User: The target is the bacterial exodeoxyribonuclease 7 small subunit.

Target sequence: MANKENKIEFESALAQLEKIVEKLEDENLSLEDSIKSFETGVKLVKDCQNQLRDAELKVSKLMDSGEAIESEQS

Starting minibinder: SDRIARRILRVAAENNEAFVEMFEDAIDIIDNAEGLSEDETIDRLQDAFEEFLEDAGYPVDLPIVRRAARRFARRIYRALA

The predicted pose of the binder on its target:
């Protein structure tokens, strides 16, 4: 649940950075807007990736505590 | 130029002070780029941006982050050189 939501947010952050890269190719974008857009875009991707990593660590700790739920059947 | 460099630093400080050092490094690269081609200078700017981002915990292993760094390096080059 939480890991899936964080992955969706991370993928959204990547898409937003992709749009920023496209804007940076547009010579009409001001220097100020270029600086703001770059900083905002890379920060968003970092923050979302950190949230995803933190969620993955919580899952890893639950598995290491020895109380893994065997709900998956092969 | 000095005027544009001061403007870049002012905007960076207003938006996110953590990035000011990155832009100071960029200005130094431009100031020491005499004799380099445009592509060589942009390569150095991109390397500096990626090194700063990596040290600050940004995911530079992602291709989109590297592409953003290069496009931004080109933008900064056109502003300062």
């Amino acid at each position: 649940m939480a890991n899936k939501e964080n992955k969706i947010e991370f993928e959204s952050a990547l898409a937003q950075l992709e749009k920023i890269v496209e804007k940076l190719e547009d010579e009409n974008l001001s220097l100020e807007d270029s600086i703001k857009s770059f900083e905002t875009g890379v920060k968003l991707v970092k923050d979302c990736q950190n949230q995803l990593r933190d969620a993955e660590l919580k899952v890893s700790k639950l598995m290491d505590s020895g109380e893994a739920i065997e709900s998956e059947q092969s | 130029s000095d005027r544009i460099a001061r403007r870049i630093l002012r905007v960076a400080a207003e938006n996110n002070e953590a990035f000011v050092e990155m832009f100071e490094d960029a200005i130094d690269i431009i100031d020491n780029a005499e004799g380099l081609s445009e592509d060589e200078t942009i390569d150095r700017l991109q390397d500096a941006f990626e090194e700063f981002l990596e040290d600050a915990g940004y995911p530079v292993d992602l291709p989109i982050v590297r592409r953003a760094a290069r496009r931004f390096a080109r933008r900064i080059y056109r502003a300062l050189a």

All structures and outcomes here come from computational prediction rather than measurement.

The first variant of the binder is N16->V + P59->S. N16 grazes target E39, and P59 rests against target K46 and Q49. Is it predicted to strengthen binding?

Advisor: No, predicted binding gets far weaker, so the starting design remains the baseline. The variant cannot be placed reliably on the target, leaving no contacts to explain the loss.

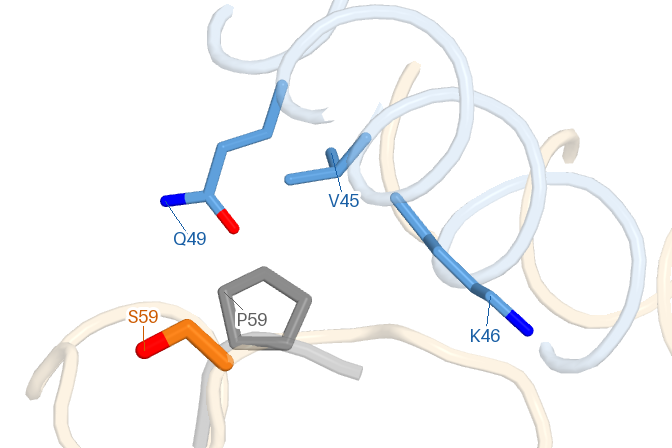
P59->S overlaid on the earlier design's pose near target V45, K46 and Q49, with the old side chain gray, the new one orange and target residues blue. The close-ups each come from a single predicted structure, whose polar contacts are dashed; a bond that most other predictions lack is treated as absent in the text.

User: Binder V11 sits against target E32 and I35, while I76 brushes target L31. Is V11->P + I76->R modelled as a stronger binder than the baseline, or a weaker one?

Advisor: A far weaker one in the prediction, with no dependable bound arrangement. Proline may disrupt the binder's first helix, though its effect cannot be separated from the arginine's.

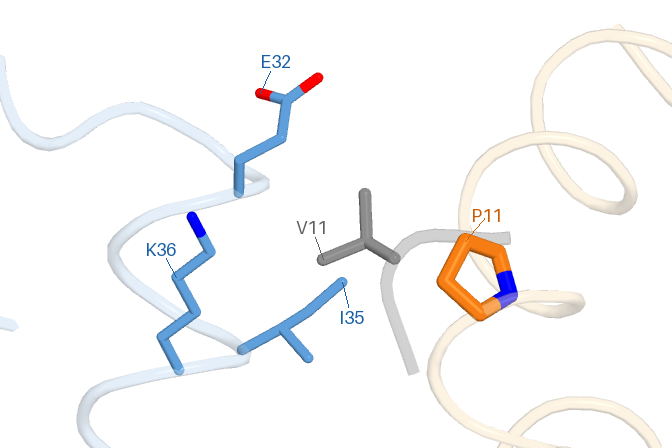
V11->P overlaid on the earlier pose, near target E32, I35 and K36.

User: Binder P59 meets target K46 and Q49, and A69 just reaches target F38. Is P59->T + A69->M expected to enhance or reduce affinity?

Advisor: It is expected to reduce it greatly. M69 contacts target F38 and the T59 backbone hydrogen-bonds to target Q49, but binder A56 loses its backbone bond to target K46. Proline's rigidity may help shape this binder loop.

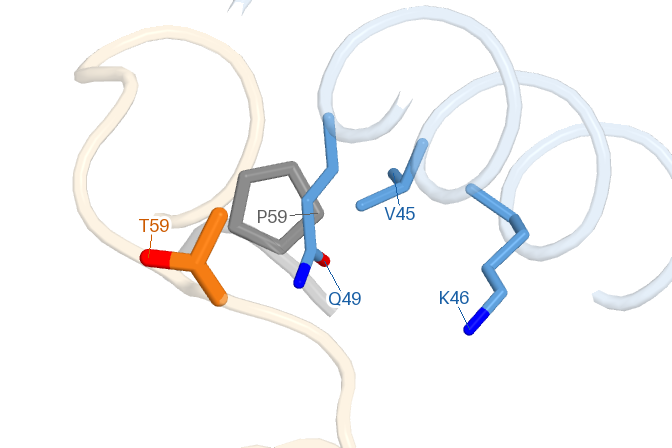
P59->T with target V45, K46 and Q49.

User: In binder helix 4, R67 forms a salt bridge with target E18, and A68 lies against target L17 and F38. Does R67->M + A68->H strengthen predicted binding?

Advisor: No, predicted binding gets much weaker. M67 trades the salt bridge for contact with target V21. H68 meets target L17, V21 and F38 and bonds to the F38 backbone. A bulky, polar ring may suit this hydrophobic patch poorly.

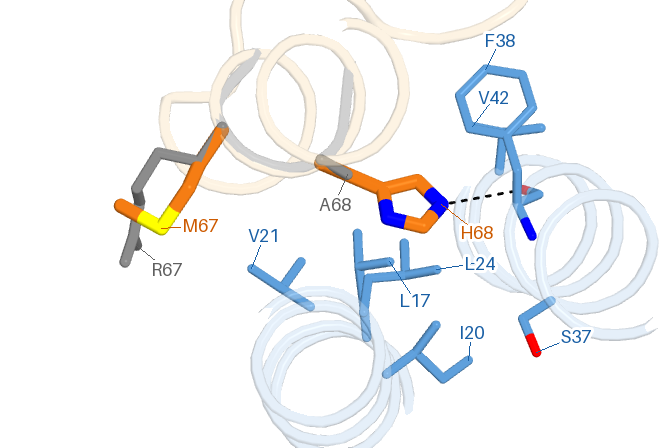
R67->M + A68->H with target L17, V21 and F38.

User: Binder Y58 lies across target V42, K43 and K46, and R71 along target V21, L24 and E25. Is Y58->W + R71->F predicted to be stronger or weaker?

Advisor: Far weaker, by the prediction. Its position on the target is uncertain, so contacts cannot show which larger ring or lost polar group matters.

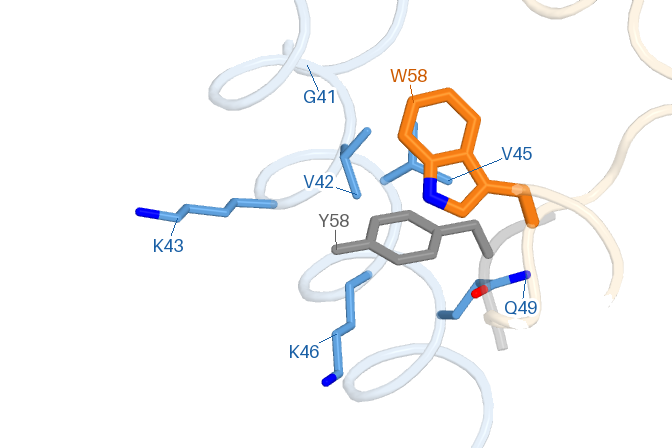
Y58->W with target V42, K43 and K46.

User: Binder A18, in helix 2, has no lasting target contact, and R75, in helix 4, leans on target L31. Should A18->E + R75->K enhance or reduce affinity?

Advisor: It is expected to enhance it, and both edits enter the baseline. K75 hydrogen-bonds to the backbone of target loop residues D26 and L29 and touches target S34, while E18 skims target K46. Binder M22 gains target F38, and binder R67 loses its salt bridge. Lysine's amine plausibly suits the loop's carbonyls, but neither edit is tested alone.

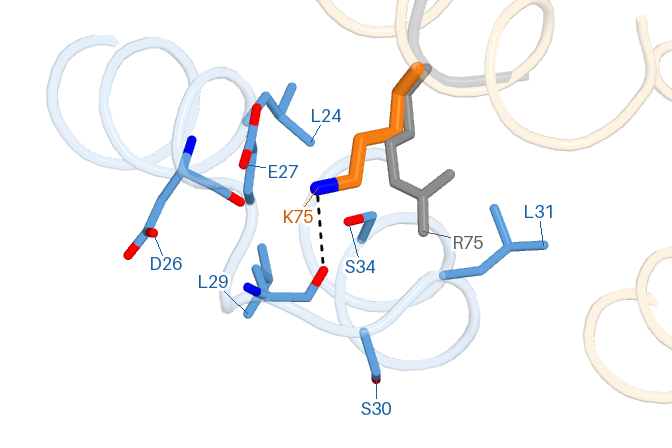
R75->K with target D26, L29, L31 and S34.

User: Binder D25 makes no regular target contact, and A69 grazes target F38. Does D25->T + A69->I strengthen binding in the model?

Advisor: No, modelled binding stays about the same, and the baseline stands. T25 remains off the interface. Binder I69 and L53 settle against target F38 as binder M22 leaves it, possibly an even exchange.

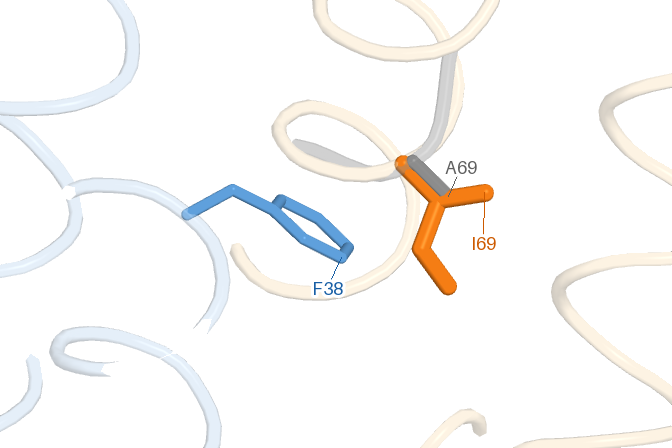
A69->I with target F38.

User: Binder N16 brushes target E39 and K43, N32 has no steady partner, and F72 covers target L24, S34, I35 and F38. Is N16->D + N32->R + F72->L a stronger or weaker predicted binder?

Advisor: Neither; it is predicted to bind equivalently and is not kept. D16 forms a salt bridge with target K43, R32 stays unengaged, and L72 retains only target F38. The new charge pair may offset the reduced packing, or each change may matter little.

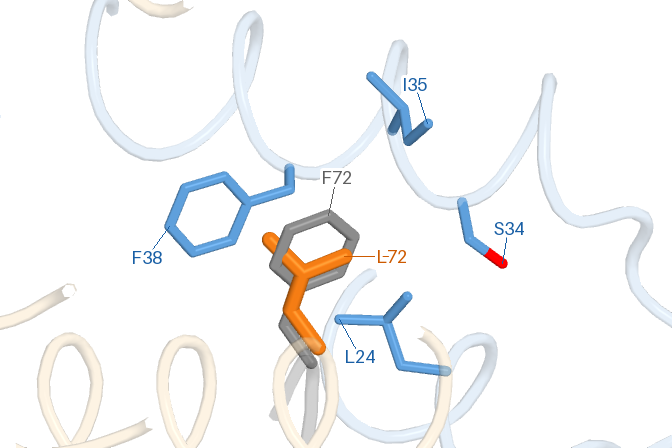
F72->L with target L24, S34, I35 and F38.

User: Binder M22 rests on target F38, and N16 lightly meets target E39 and K43. Is N16->L + M22->G expected to raise or lower affinity?

Advisor: It is expected to lower it sharply. L16 lies against target E39, but G22 loses contact, and binder I8 and V11 come away from target I35. Glycine removes a hydrophobic side chain and may also loosen helix 2.

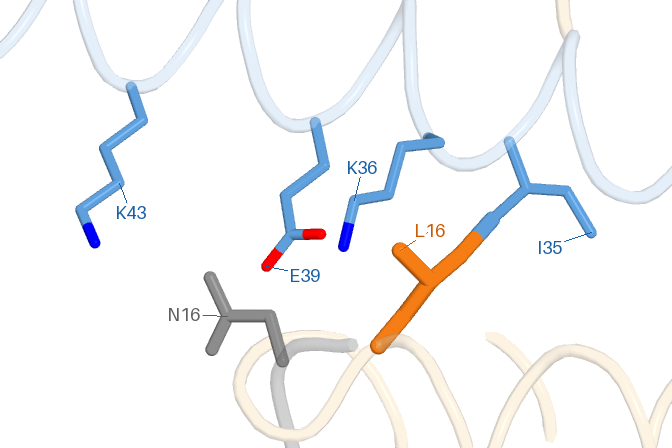
N16->L with target E39 and K43.

User: Binder V11 contacts target E32 and I35, I64 target L17 and E18, and A68 target L17 and F38. Does V11->T + I64->V + A68->I strengthen computed binding?

Advisor: No, computed binding gets far weaker. T11 disengages, V64 only skims target V45, and I68 meets target V21, L24, F38 and G41. Binder N15 also loses its hydrogen bond to target E39. Extra bulk at 68 may shift the binder, which would fit the histidine variant, though neither isolates that position.

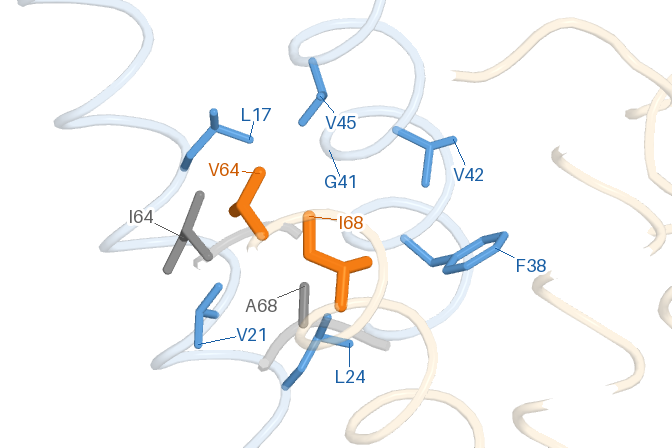
I64->V + A68->I with target L17, V21, F38 and V45.

User: Binder A12 just reaches target E39, I64 touches target L17 and E18, and F72 spans target L24, S34, I35 and F38. Is A12->S + I64->V + F72->L modelled as stronger or weaker?

Advisor: Stronger in the model, and it becomes the baseline. S12 hydrogen-bonds to target E39, V64 keeps the same partners, and L72 holds target S34, I35 and F38. Binder L53 replaces M22 against target F38. The serine hydroxyl is a plausible contributor, since the other edits appear earlier in variants that bring no gain, but only the combination is shown to help.

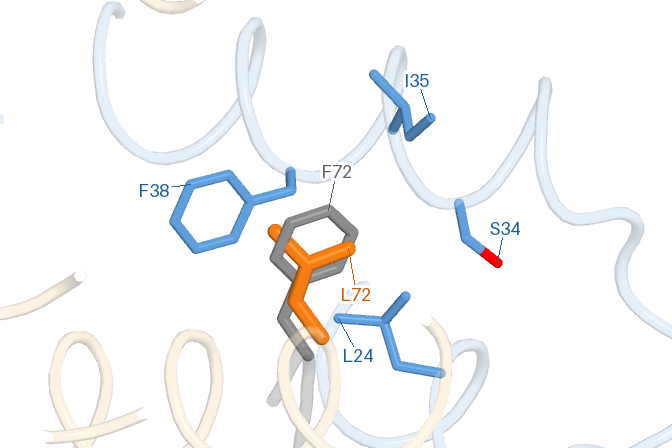
F72->L with target L24, S34, I35 and F38.

User: Binder R67 now lies on target V21, while G57 and I76 graze target K46 and L31, respectively. Is G57->E + R67->N + I76->L expected to enhance or reduce affinity?

Advisor: It is expected to do neither, so the baseline holds. E57 and N67 keep much the same contacts, while binder L76 and A79 lose target L31. These positions appear fairly tolerant of such edits.

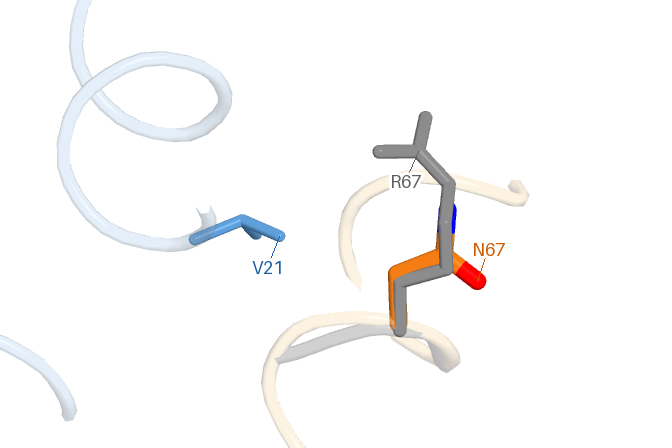
R67->N with target V21.

User: Binder N15 touches target K36 and bonds to target E39. R71 and K75 both meet target L24, with R71 salt-bridging target E25 and K75 bonding to the target's D26 and L29 backbone. Does N15->T + R71->L + K75->T strengthen predicted binding?

Advisor: No, predicted binding is about level, and the edits are dropped. T15 rests on target K36 and E39, L71 covers target V21, L24 and E25, and T75 makes only faint contact. Neighbors may compensate for the lost polar bonds: binder R67 pairs with target E25, and binder R74 bonds to the backbone of target L24 and E25.

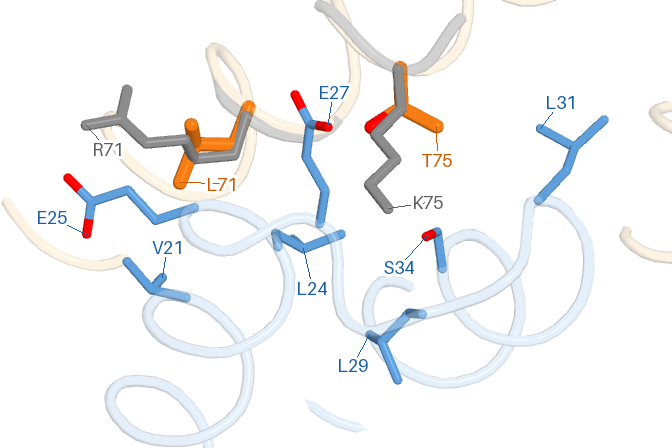
R71->L + K75->T with target V21, L24, E25 and L29.

User: Binder N15 bonds to target E39, P59 sits on target K46 and Q49, and K75 bonds to the target loop. Is N15->H + P59->E + K75->F predicted to be stronger or weaker?

Advisor: It is predicted to be much weaker. H15 hydrogen-bonds to target E39 and T40, and E59 to target Q49. F75 touches target S34, but its ring cannot bond to the loop backbone. That loss, or removing the proline, may outweigh the new bonds.

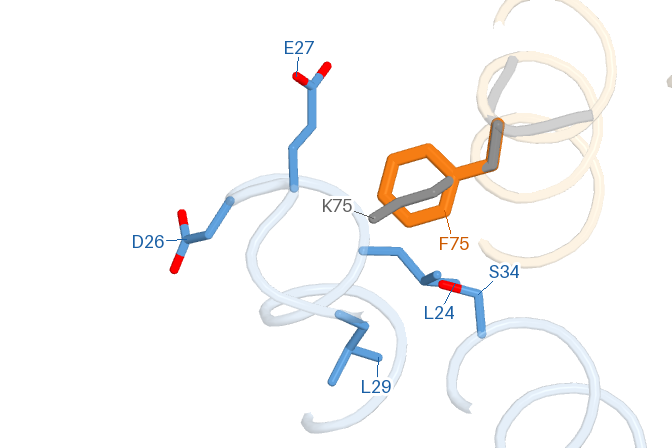
K75->F with target D26, L29 and S34.

User: Binder I8 contacts target L31 and I35, F19 target E39 and V42, and Y58 target V42, K43 and K46. Should I8->N + F19->M + Y58->F raise or lower affinity?

Advisor: It is expected to lower it greatly, and no trustworthy complex emerges. Putting polar asparagine against a hydrophobic patch is one possible cause, but the other edits could contribute.

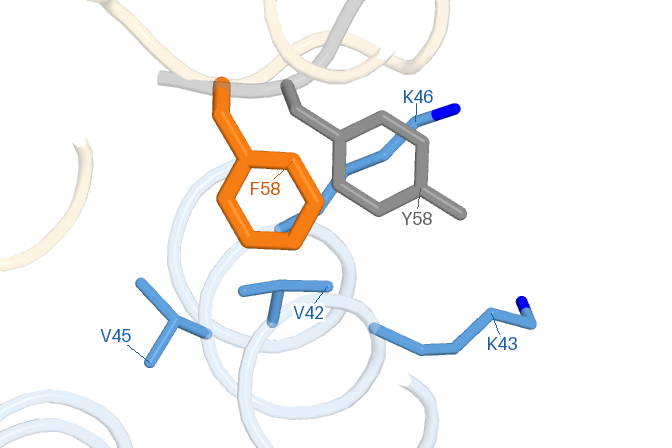
Y58->F overlaid on the earlier pose, near target V42, K43 and K46.

User: Binder N16 now touches target E39 and bonds to it through its own backbone, while I76 skims target L31. Does N16->Q + I76->T strengthen modelled binding?

Advisor: No, modelled binding hardly changes, and the baseline stays. Q16 adds a bond to the target E39 backbone and reaches target K43, while T76 remains marginal. These polar contacts may gain little over contact with water.

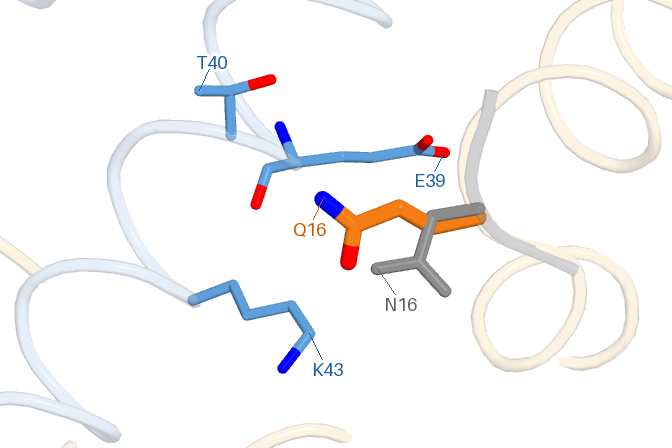
N16->Q with target E39, T40 and K43.

User: Binder R7 salt-bridges target E32, S12 bonds to target E39, and L62 leans on target F10. Is R7->F + S12->N + L62->F a stronger or weaker predicted binder?

Advisor: A weaker one, as predicted. F7 meets target L31 and I35, and F62 target F10 and L14, but N12 has no stable partner and binder I8 loses target I35. The added aromatic contact seemingly fails to repay helix 1's lost polar bonds.

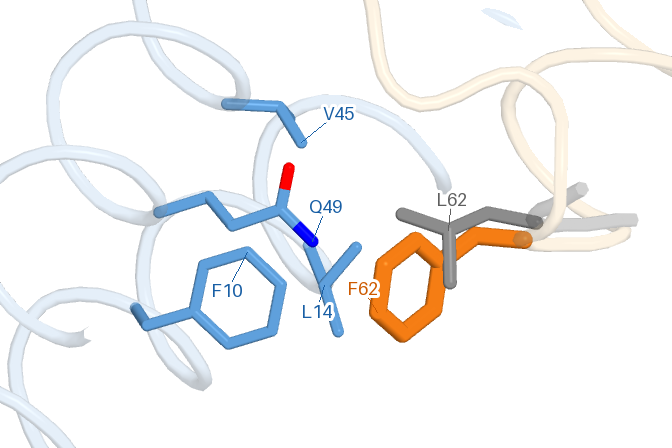
L62->F with target F10 and L14.

User: Binder N15 engages target K36 and E39, V64 target L17 and E18, and L72 target S34, I35 and F38. Is N15->E + V64->W + L72->M expected to enhance or reduce affinity?

Advisor: It is expected to reduce it severely. M72 keeps the same partners, and E15 bonds to target T40 instead of E39. W64 spreads over target L17, I20, V21, G41, V42 and V45, while binder L62 loses target F10. Tryptophan may displace its neighbors, and E15 may repel target E39.

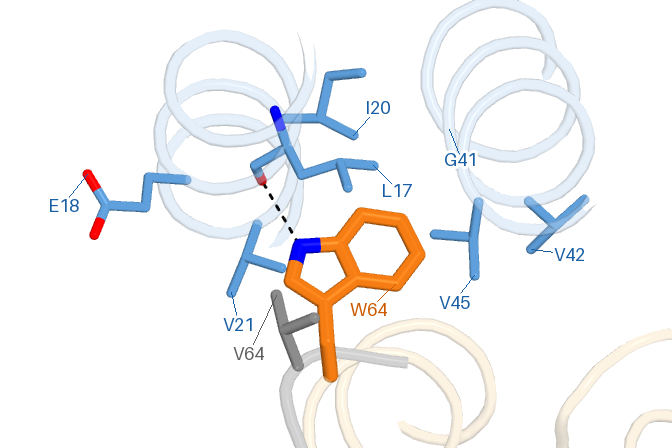
V64->W with target L17, I20, V21, V42 and V45.

User: Which design comes out best, and what does this target want from a binder?

Advisor: The best carries A12->S + A18->E + I64->V + F72->L + R75->K. It is predicted to bind far better than the start, with a confidently modelled interface.

Its sequence: SDRIARRILRVSAENNEEFVEMFEDAIDIIDNAEGLSEDETIDRLQDAFEEFLEDAGYPVDLPVVRRAARRLARKIYRALA

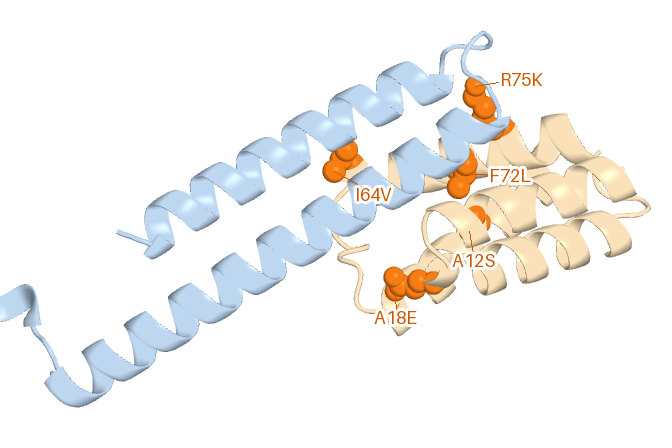
The final complex, with the target pale blue, the binder pale orange and side chains that differ from the start as orange spheres.

Because the edits come in groups, the lessons for single positions are inferences. The predictions favor a hydrophobic center: binder I8, V11 and F23 around target I35, and binder L53, A68 and L72 on target F38. Beside it, binder F19 and Y58 cover target V42, P59 meets target K46 and Q49, and V64 rests on target L17.

Around that center, they favor matched polar groups: binder R7 with target E32, S12 and N15 with target E39, R71 with target E25, and K75 with the backbone of target D26 and L29. The helix 4 bonds look replaceable when neighboring arginines take over.

The predictions argue against bulky side chains at binder 64 and 68, proline or glycine at helical contact sites, polar replacements at 8 and 11, and giving up P59. They favor modest hydrophobic side chains in the tight spots, bordered by well-placed hydrogen bonds.